A nanobody against the addiction module toxin RelE

The surface covered by this nanobody (VHH) was made up of the target's N terminus, the strand that follows it and neighboring helices bearing both hydrophobic and charged side chains. The target was the addiction module toxin RelE from candidate phyla bacteria. All structures and binding effects described here were predicted by a model, and none is an experimental result.

Target sequence: MTISYTKNFIKQSKKLDSKQRAKLISRIELYSDKPVSPLLRDHALKGKYKNYRSIDISGDMRALYLLSKNEAIFDIVGTHSQLYG

Starting nanobody: QVQLVETGGGLVQPGGSLRLSCAASGFIFSNYSMGWARQVPGKGLEWVSRISVIGFIDYQDSVKGRFTISRDNAKSTVYLQMNSLKPEDTAVYYCAKTVGSTVESALLWGQGTQVTVSS

Residues are numbered sequentially along each chain, without an antibody numbering scheme. In the starting model, the binder's CDR1 loop met target M1, I3, E29 and S32. CDR2 lay against target Y5 and helical residues including I10, I25 and I28, while CDR3 reached target E29. Each mutant was made from, and compared with, the best design so far, called the working design.

1. N31V was predicted to weaken binding. In CDR1, N31 had hydrogen-bonded to the backbone of target M1 and I3, packed against I3, and bonded through its own backbone to target S32. The mutant could not be placed with confidence, plausibly because a valine side chain cannot form hydrogen bonds.

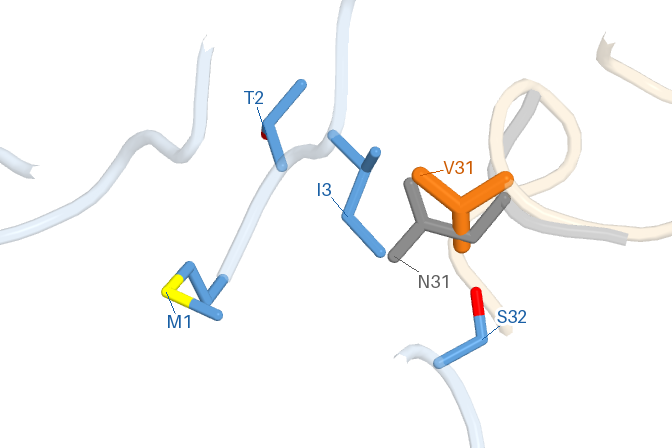
N31V laid onto the earlier design's pose, with the old side chain in gray, the new one in orange, and target M1, T2, I3 and S32 in blue. In every panel, a dashed line is a polar contact in that particular model; the text follows the consensus of the predictions, so the two can differ.

2. S33R was disfavored by the calculation. The CDR1 serine had made a hydrogen bond to target E29, and the mutant gave no reliable pose. Arginine could complement a glutamate in charge, but it may have been too long for a place where a serine already reached.

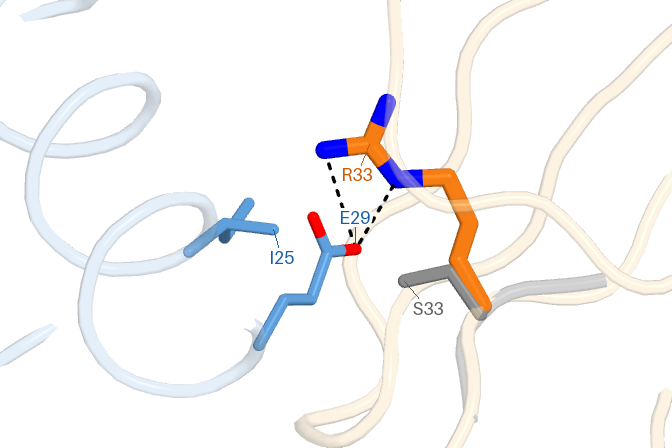
S33R beside target I25 and E29.

3. V99W underperformed in silico. The CDR3 valine had rested against target E29. With tryptophan the binder's placement became uncertain, so crowding by the large ring was only a possible explanation.

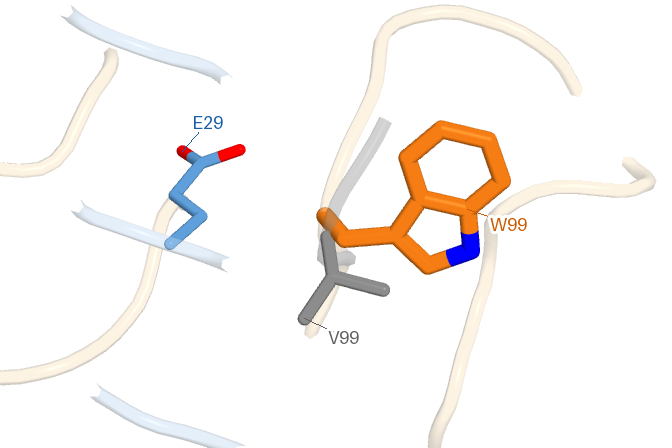
V99W beside target E29.

4. I28M was computed to be unfavorable, leaving the starting nanobody as the working design. Binder I28, in CDR1, had packed against target M1, and no dependable pose emerged for the mutant. Methionine is also hydrophobic, but its flexible chain may have fitted less well than the branched isoleucine.

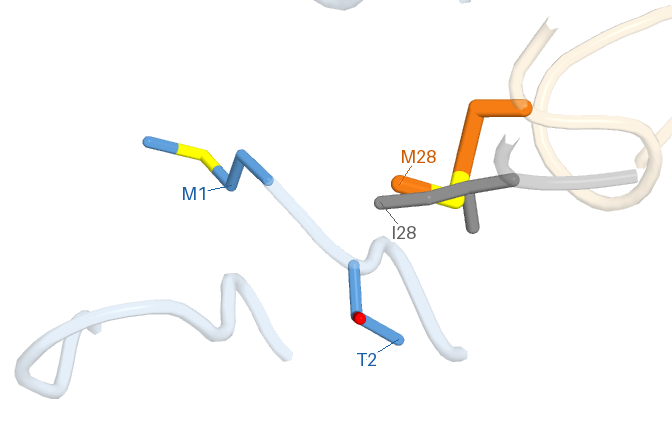
Binder change I28M near target M1 and T2.

5. Y32W was predicted to boost binding greatly and became the working design. The CDR1 tyrosine had only grazed target S32, whereas tryptophan packed against both S32 and D33 of the target. Binder S33 also gained packing on target E29, and binder I54 on target I28. The broader ring probably covered surface that tyrosine had left open.

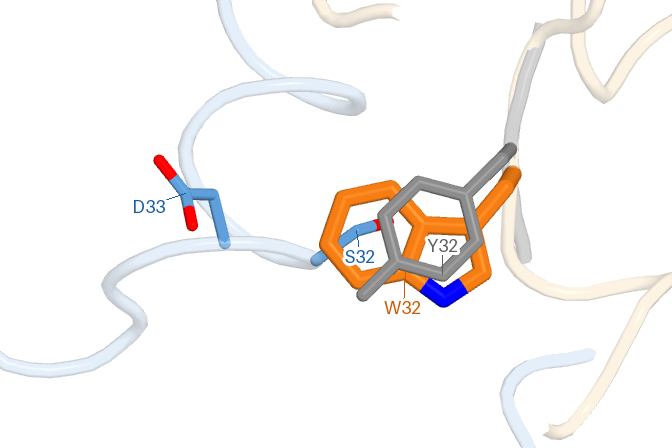
Binder change Y32W with target S32 and D33.

6. S52A left predicted binding about the same and was not kept. In CDR2, alanine lay against target I25 as serine had, and binder I54 picked up a contact with target L24. The serine hydroxyl therefore seemed to contribute little.

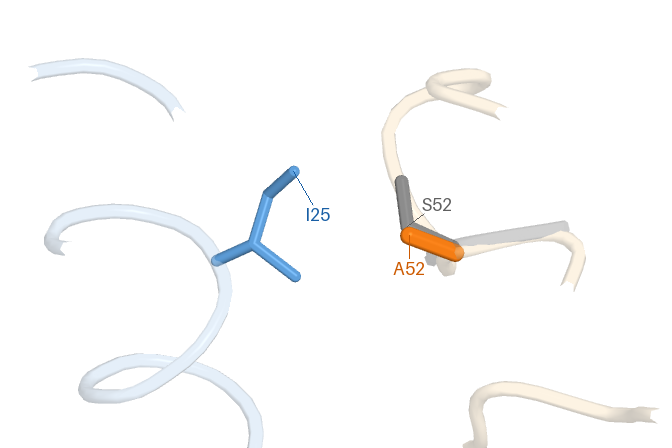
S52A next to target I25.

7. V99R was strongly disfavored by the calculation. In the working design, the valine packed against target E29 and D33. Arginine kept the E29 contact and formed a salt bridge with D33, while binder I54 reached target L24. However, binder W32 lost its packing on target S32 and D33, and binder N31 lost its backbone hydrogen bond to S32. The new charge pair apparently came at the expense of more valuable CDR1 contacts.

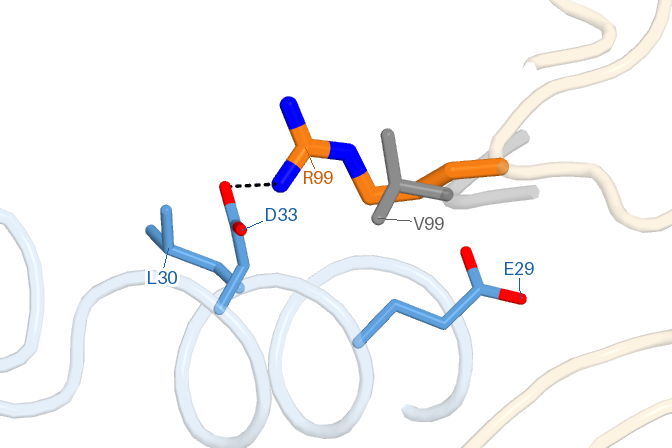
V99R with target E29, L30 and D33.

8. S52Y/L107K was predicted to strengthen binding, and both changes were carried forward. Tyrosine took over the serine's packing on target I25. In CDR3, lysine formed a salt bridge with target D33, which leucine had scarcely reached. Binder V53 gained target I25 but lost Y5, and binder I54 gained target F9 and L24. Target E29 lost its packing with binder S33 and its salt bridge with binder R50. This mutant alone could not show which change was responsible for the gain.

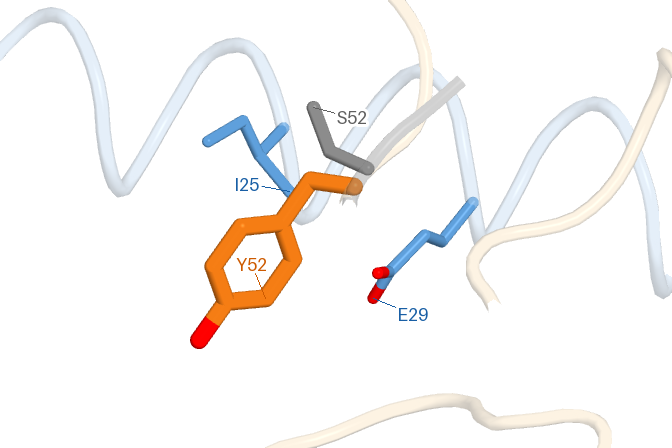
S52Y with target I25 and E29.

9. K107L was predicted to diminish binding sharply, so lysine stayed. The restored leucine made no lasting contact with the target, and the salt bridge to D33 disappeared, as did the packing of binder V53 on target I25 and binder I54 on target F9. Because binder Y52 was still present, this reversal isolated the lysine and pointed to it as the source of the preceding gain.

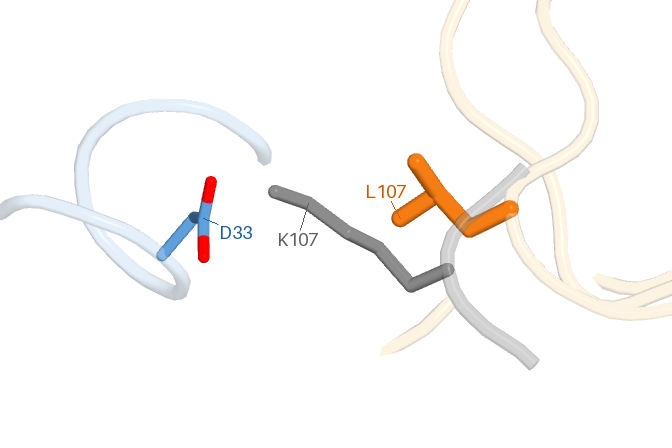
K107L beside target D33.

10. I54Q was computed to be highly unfavorable. This CDR2 isoleucine had nestled among target Y5, F9, I10, L24 and I25, and the mutant could not be positioned reliably. Burying a polar amide in such a hydrophobic patch would probably cost it hydrogen bonds to water with little in return.

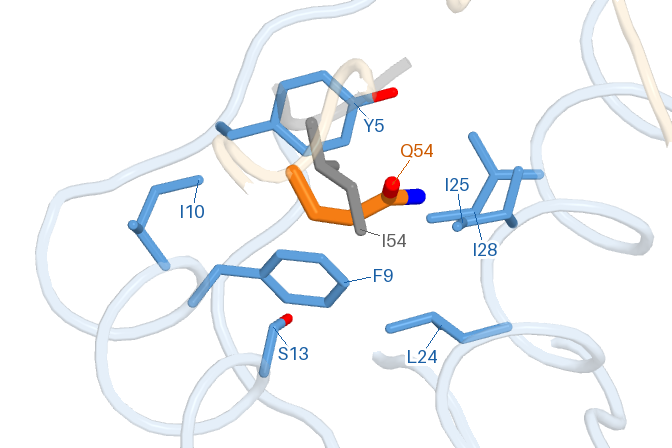
I54Q among target Y5, F9, I10, S13, L24, I25 and I28.

11. V99N underperformed in silico by a wide margin. By now the valine only brushed target E29, and asparagine did the same, so the differences lay elsewhere. Binder N31 exchanged its backbone hydrogen bond to target S32 for a side-chain one, and target E29 gained a bond to the backbone of binder S33 and packing from binder V53. Meanwhile, binder W32 came off target S32, and V53 came off target I25. Valine may have mattered mainly by keeping the neighboring loops in place.

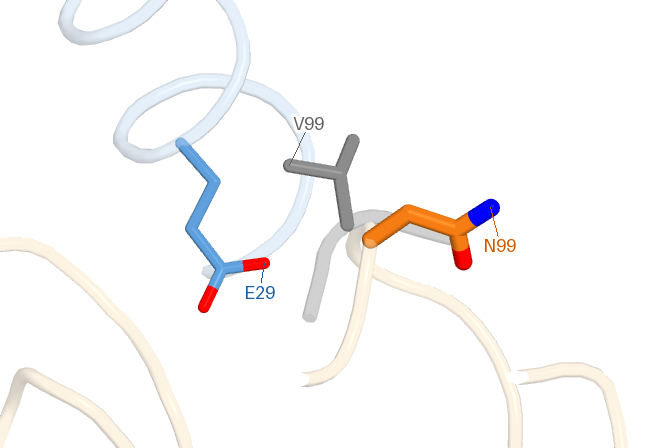
V99N next to target E29.

12. I28N was predicted to weaken binding. The binder's isoleucine had packed against target M1, and asparagine instead hydrogen-bonded to the M1 backbone. Taken with I28M, this suggested that the position suited a branched hydrophobic side chain, whose packing a hydrogen bond did not repay.

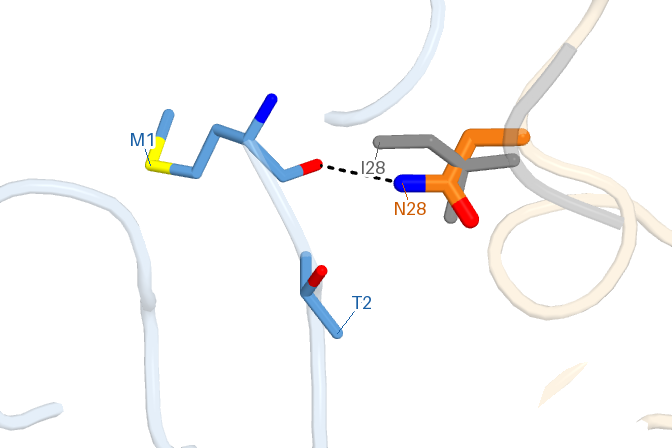
Binder change I28N near target M1 and T2.

13. I54W was heavily disfavored by the calculation. The isoleucine's contacts with target Y5, F9, I10, L24 and I25 gave way to a model with no trustworthy pose. Tryptophan is largely hydrophobic, so the likely problem was that the patch had too little room for it.

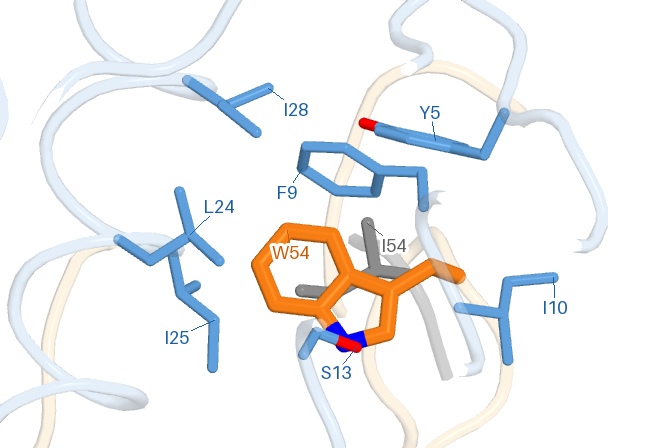
I54W among target Y5, F9, I10, S13, L24, I25 and I28.

14. I54L outperformed the working design in silico and replaced it. Leucine kept the packing on target Y5, F9 and L24 but no longer engaged I10 or I25, so the contacts alone did not explain the gain. Leucine has the same size as isoleucine but branches farther from the backbone, and that shape may have sat more comfortably in the patch.

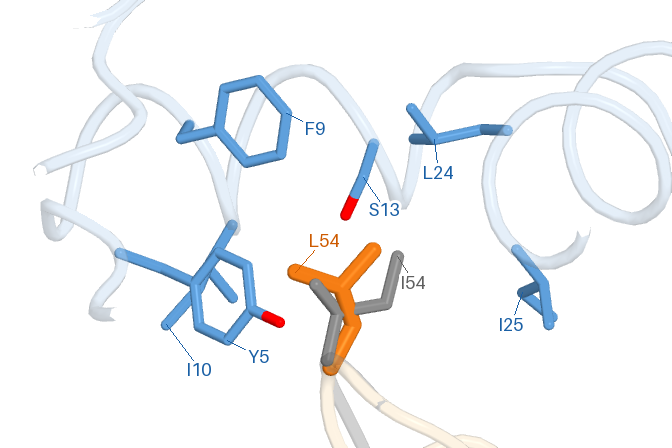
I54L among target Y5, F9, I10, S13, L24 and I25.

15. G100Y was predicted to diminish binding severely. The CDR3 glycine had hydrogen-bonded through its backbone to target E29, whereas tyrosine lay against target A22 instead. Binder N31 also lost its backbone bond to target S32, and binder V53 its contact with target I28. Making room for a ring probably shifted a loop that had relied on glycine's small size or flexibility.

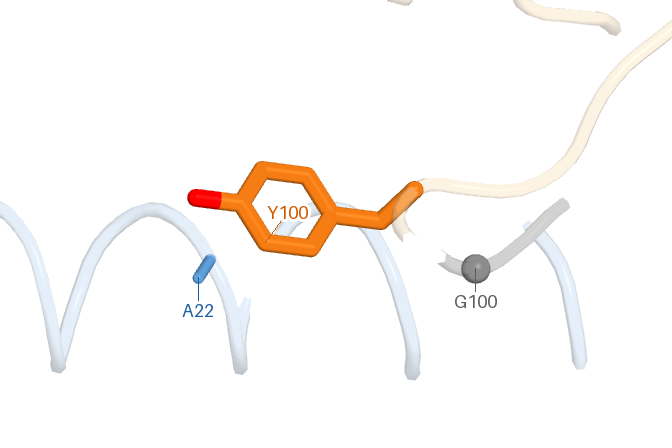
G100Y near target A22, with the old binder laid onto the new pose.

16. S30G was computed to be roughly neutral and was not adopted. The CDR1 serine had made only glancing contact with target T2, and glycine made no persistent contact, so there was apparently little to lose.

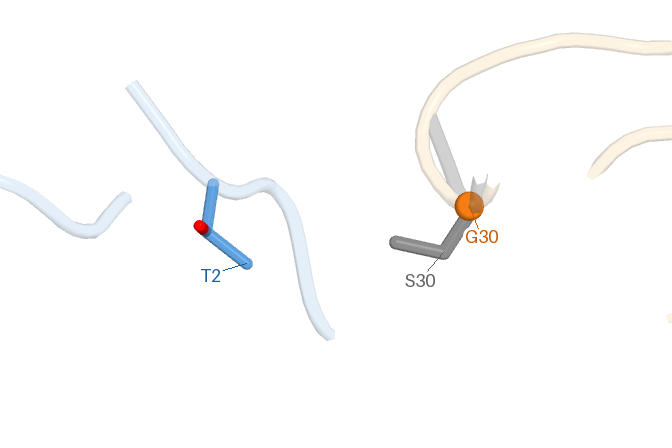
S30G beside target T2.

17. W32Y was disfavored by the calculation, and tryptophan was retained. Tyrosine still packed against target S32, but it replaced the tryptophan's packing on target D33 with a hydrogen bond. In agreement with mutant 5, broad ring contact seemed to be worth more here than a hydroxyl.

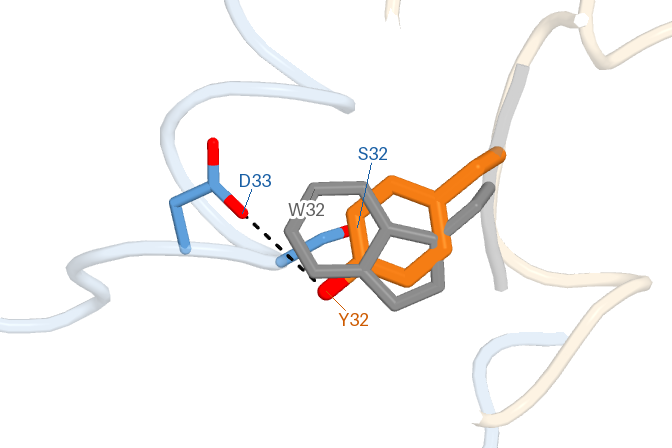
Binder change W32Y with target S32 and D33.

The best design overall was mutant 14, which carried Y32W/S52Y/I54L/L107K. It was predicted to bind far better than the starting nanobody, and its interface was modelled with confidence.

Final nanobody: QVQLVETGGGLVQPGGSLRLSCAASGFIFSNWSMGWARQVPGKGLEWVSRIYVLGFIDYQDSVKGRFTISRDNAKSTVYLQMNSLKPEDTAVYYCAKTVGSTVESAKLWGQGTQVTVSS

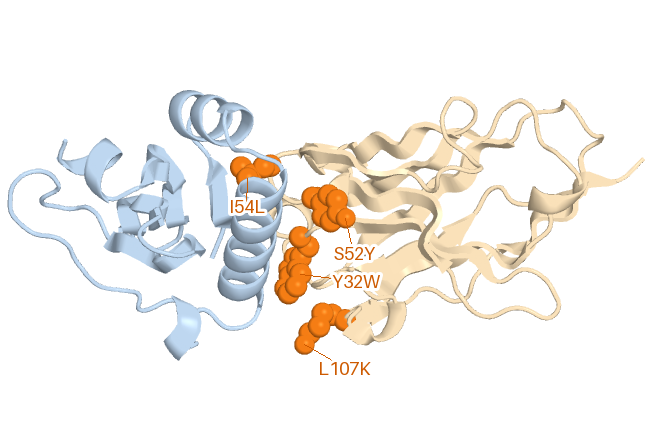
The whole final complex, with the target in pale blue, the binder in pale orange and the side chains that differ from the start as orange spheres.

Against this surface of RelE, the predictions favored a medium-sized aliphatic side chain at binder position 54, best of all leucine, in the patch formed by target Y5, F9 and L24. They also favored tryptophan at binder position 32, lying across target S32 and D33, and lysine at binder position 107, paired with D33.

Around these, the calculation preferred to keep binder I28 against target M1, binder N31 bonded to the target's N-terminal backbone, and the small binder residues S33 and G100 bonded to target E29. Valine fared best at binder position 99 despite little direct contact. Binder V53 packed on target I25 and I28, and binder F56 on target S13, K14, R21 and I25, but neither was varied. Binder positions 30 and 52 each tolerated a smaller residue, and Y52 had no demonstrated benefit of its own.

The predictions argued against a polar or very bulky residue at binder position 54, large side chains at 33, 99 or 100, and removal of the amide at 31. They also disfavored new hydrogen bonds or salt bridges that came at the cost of packing by binder I28 or W32.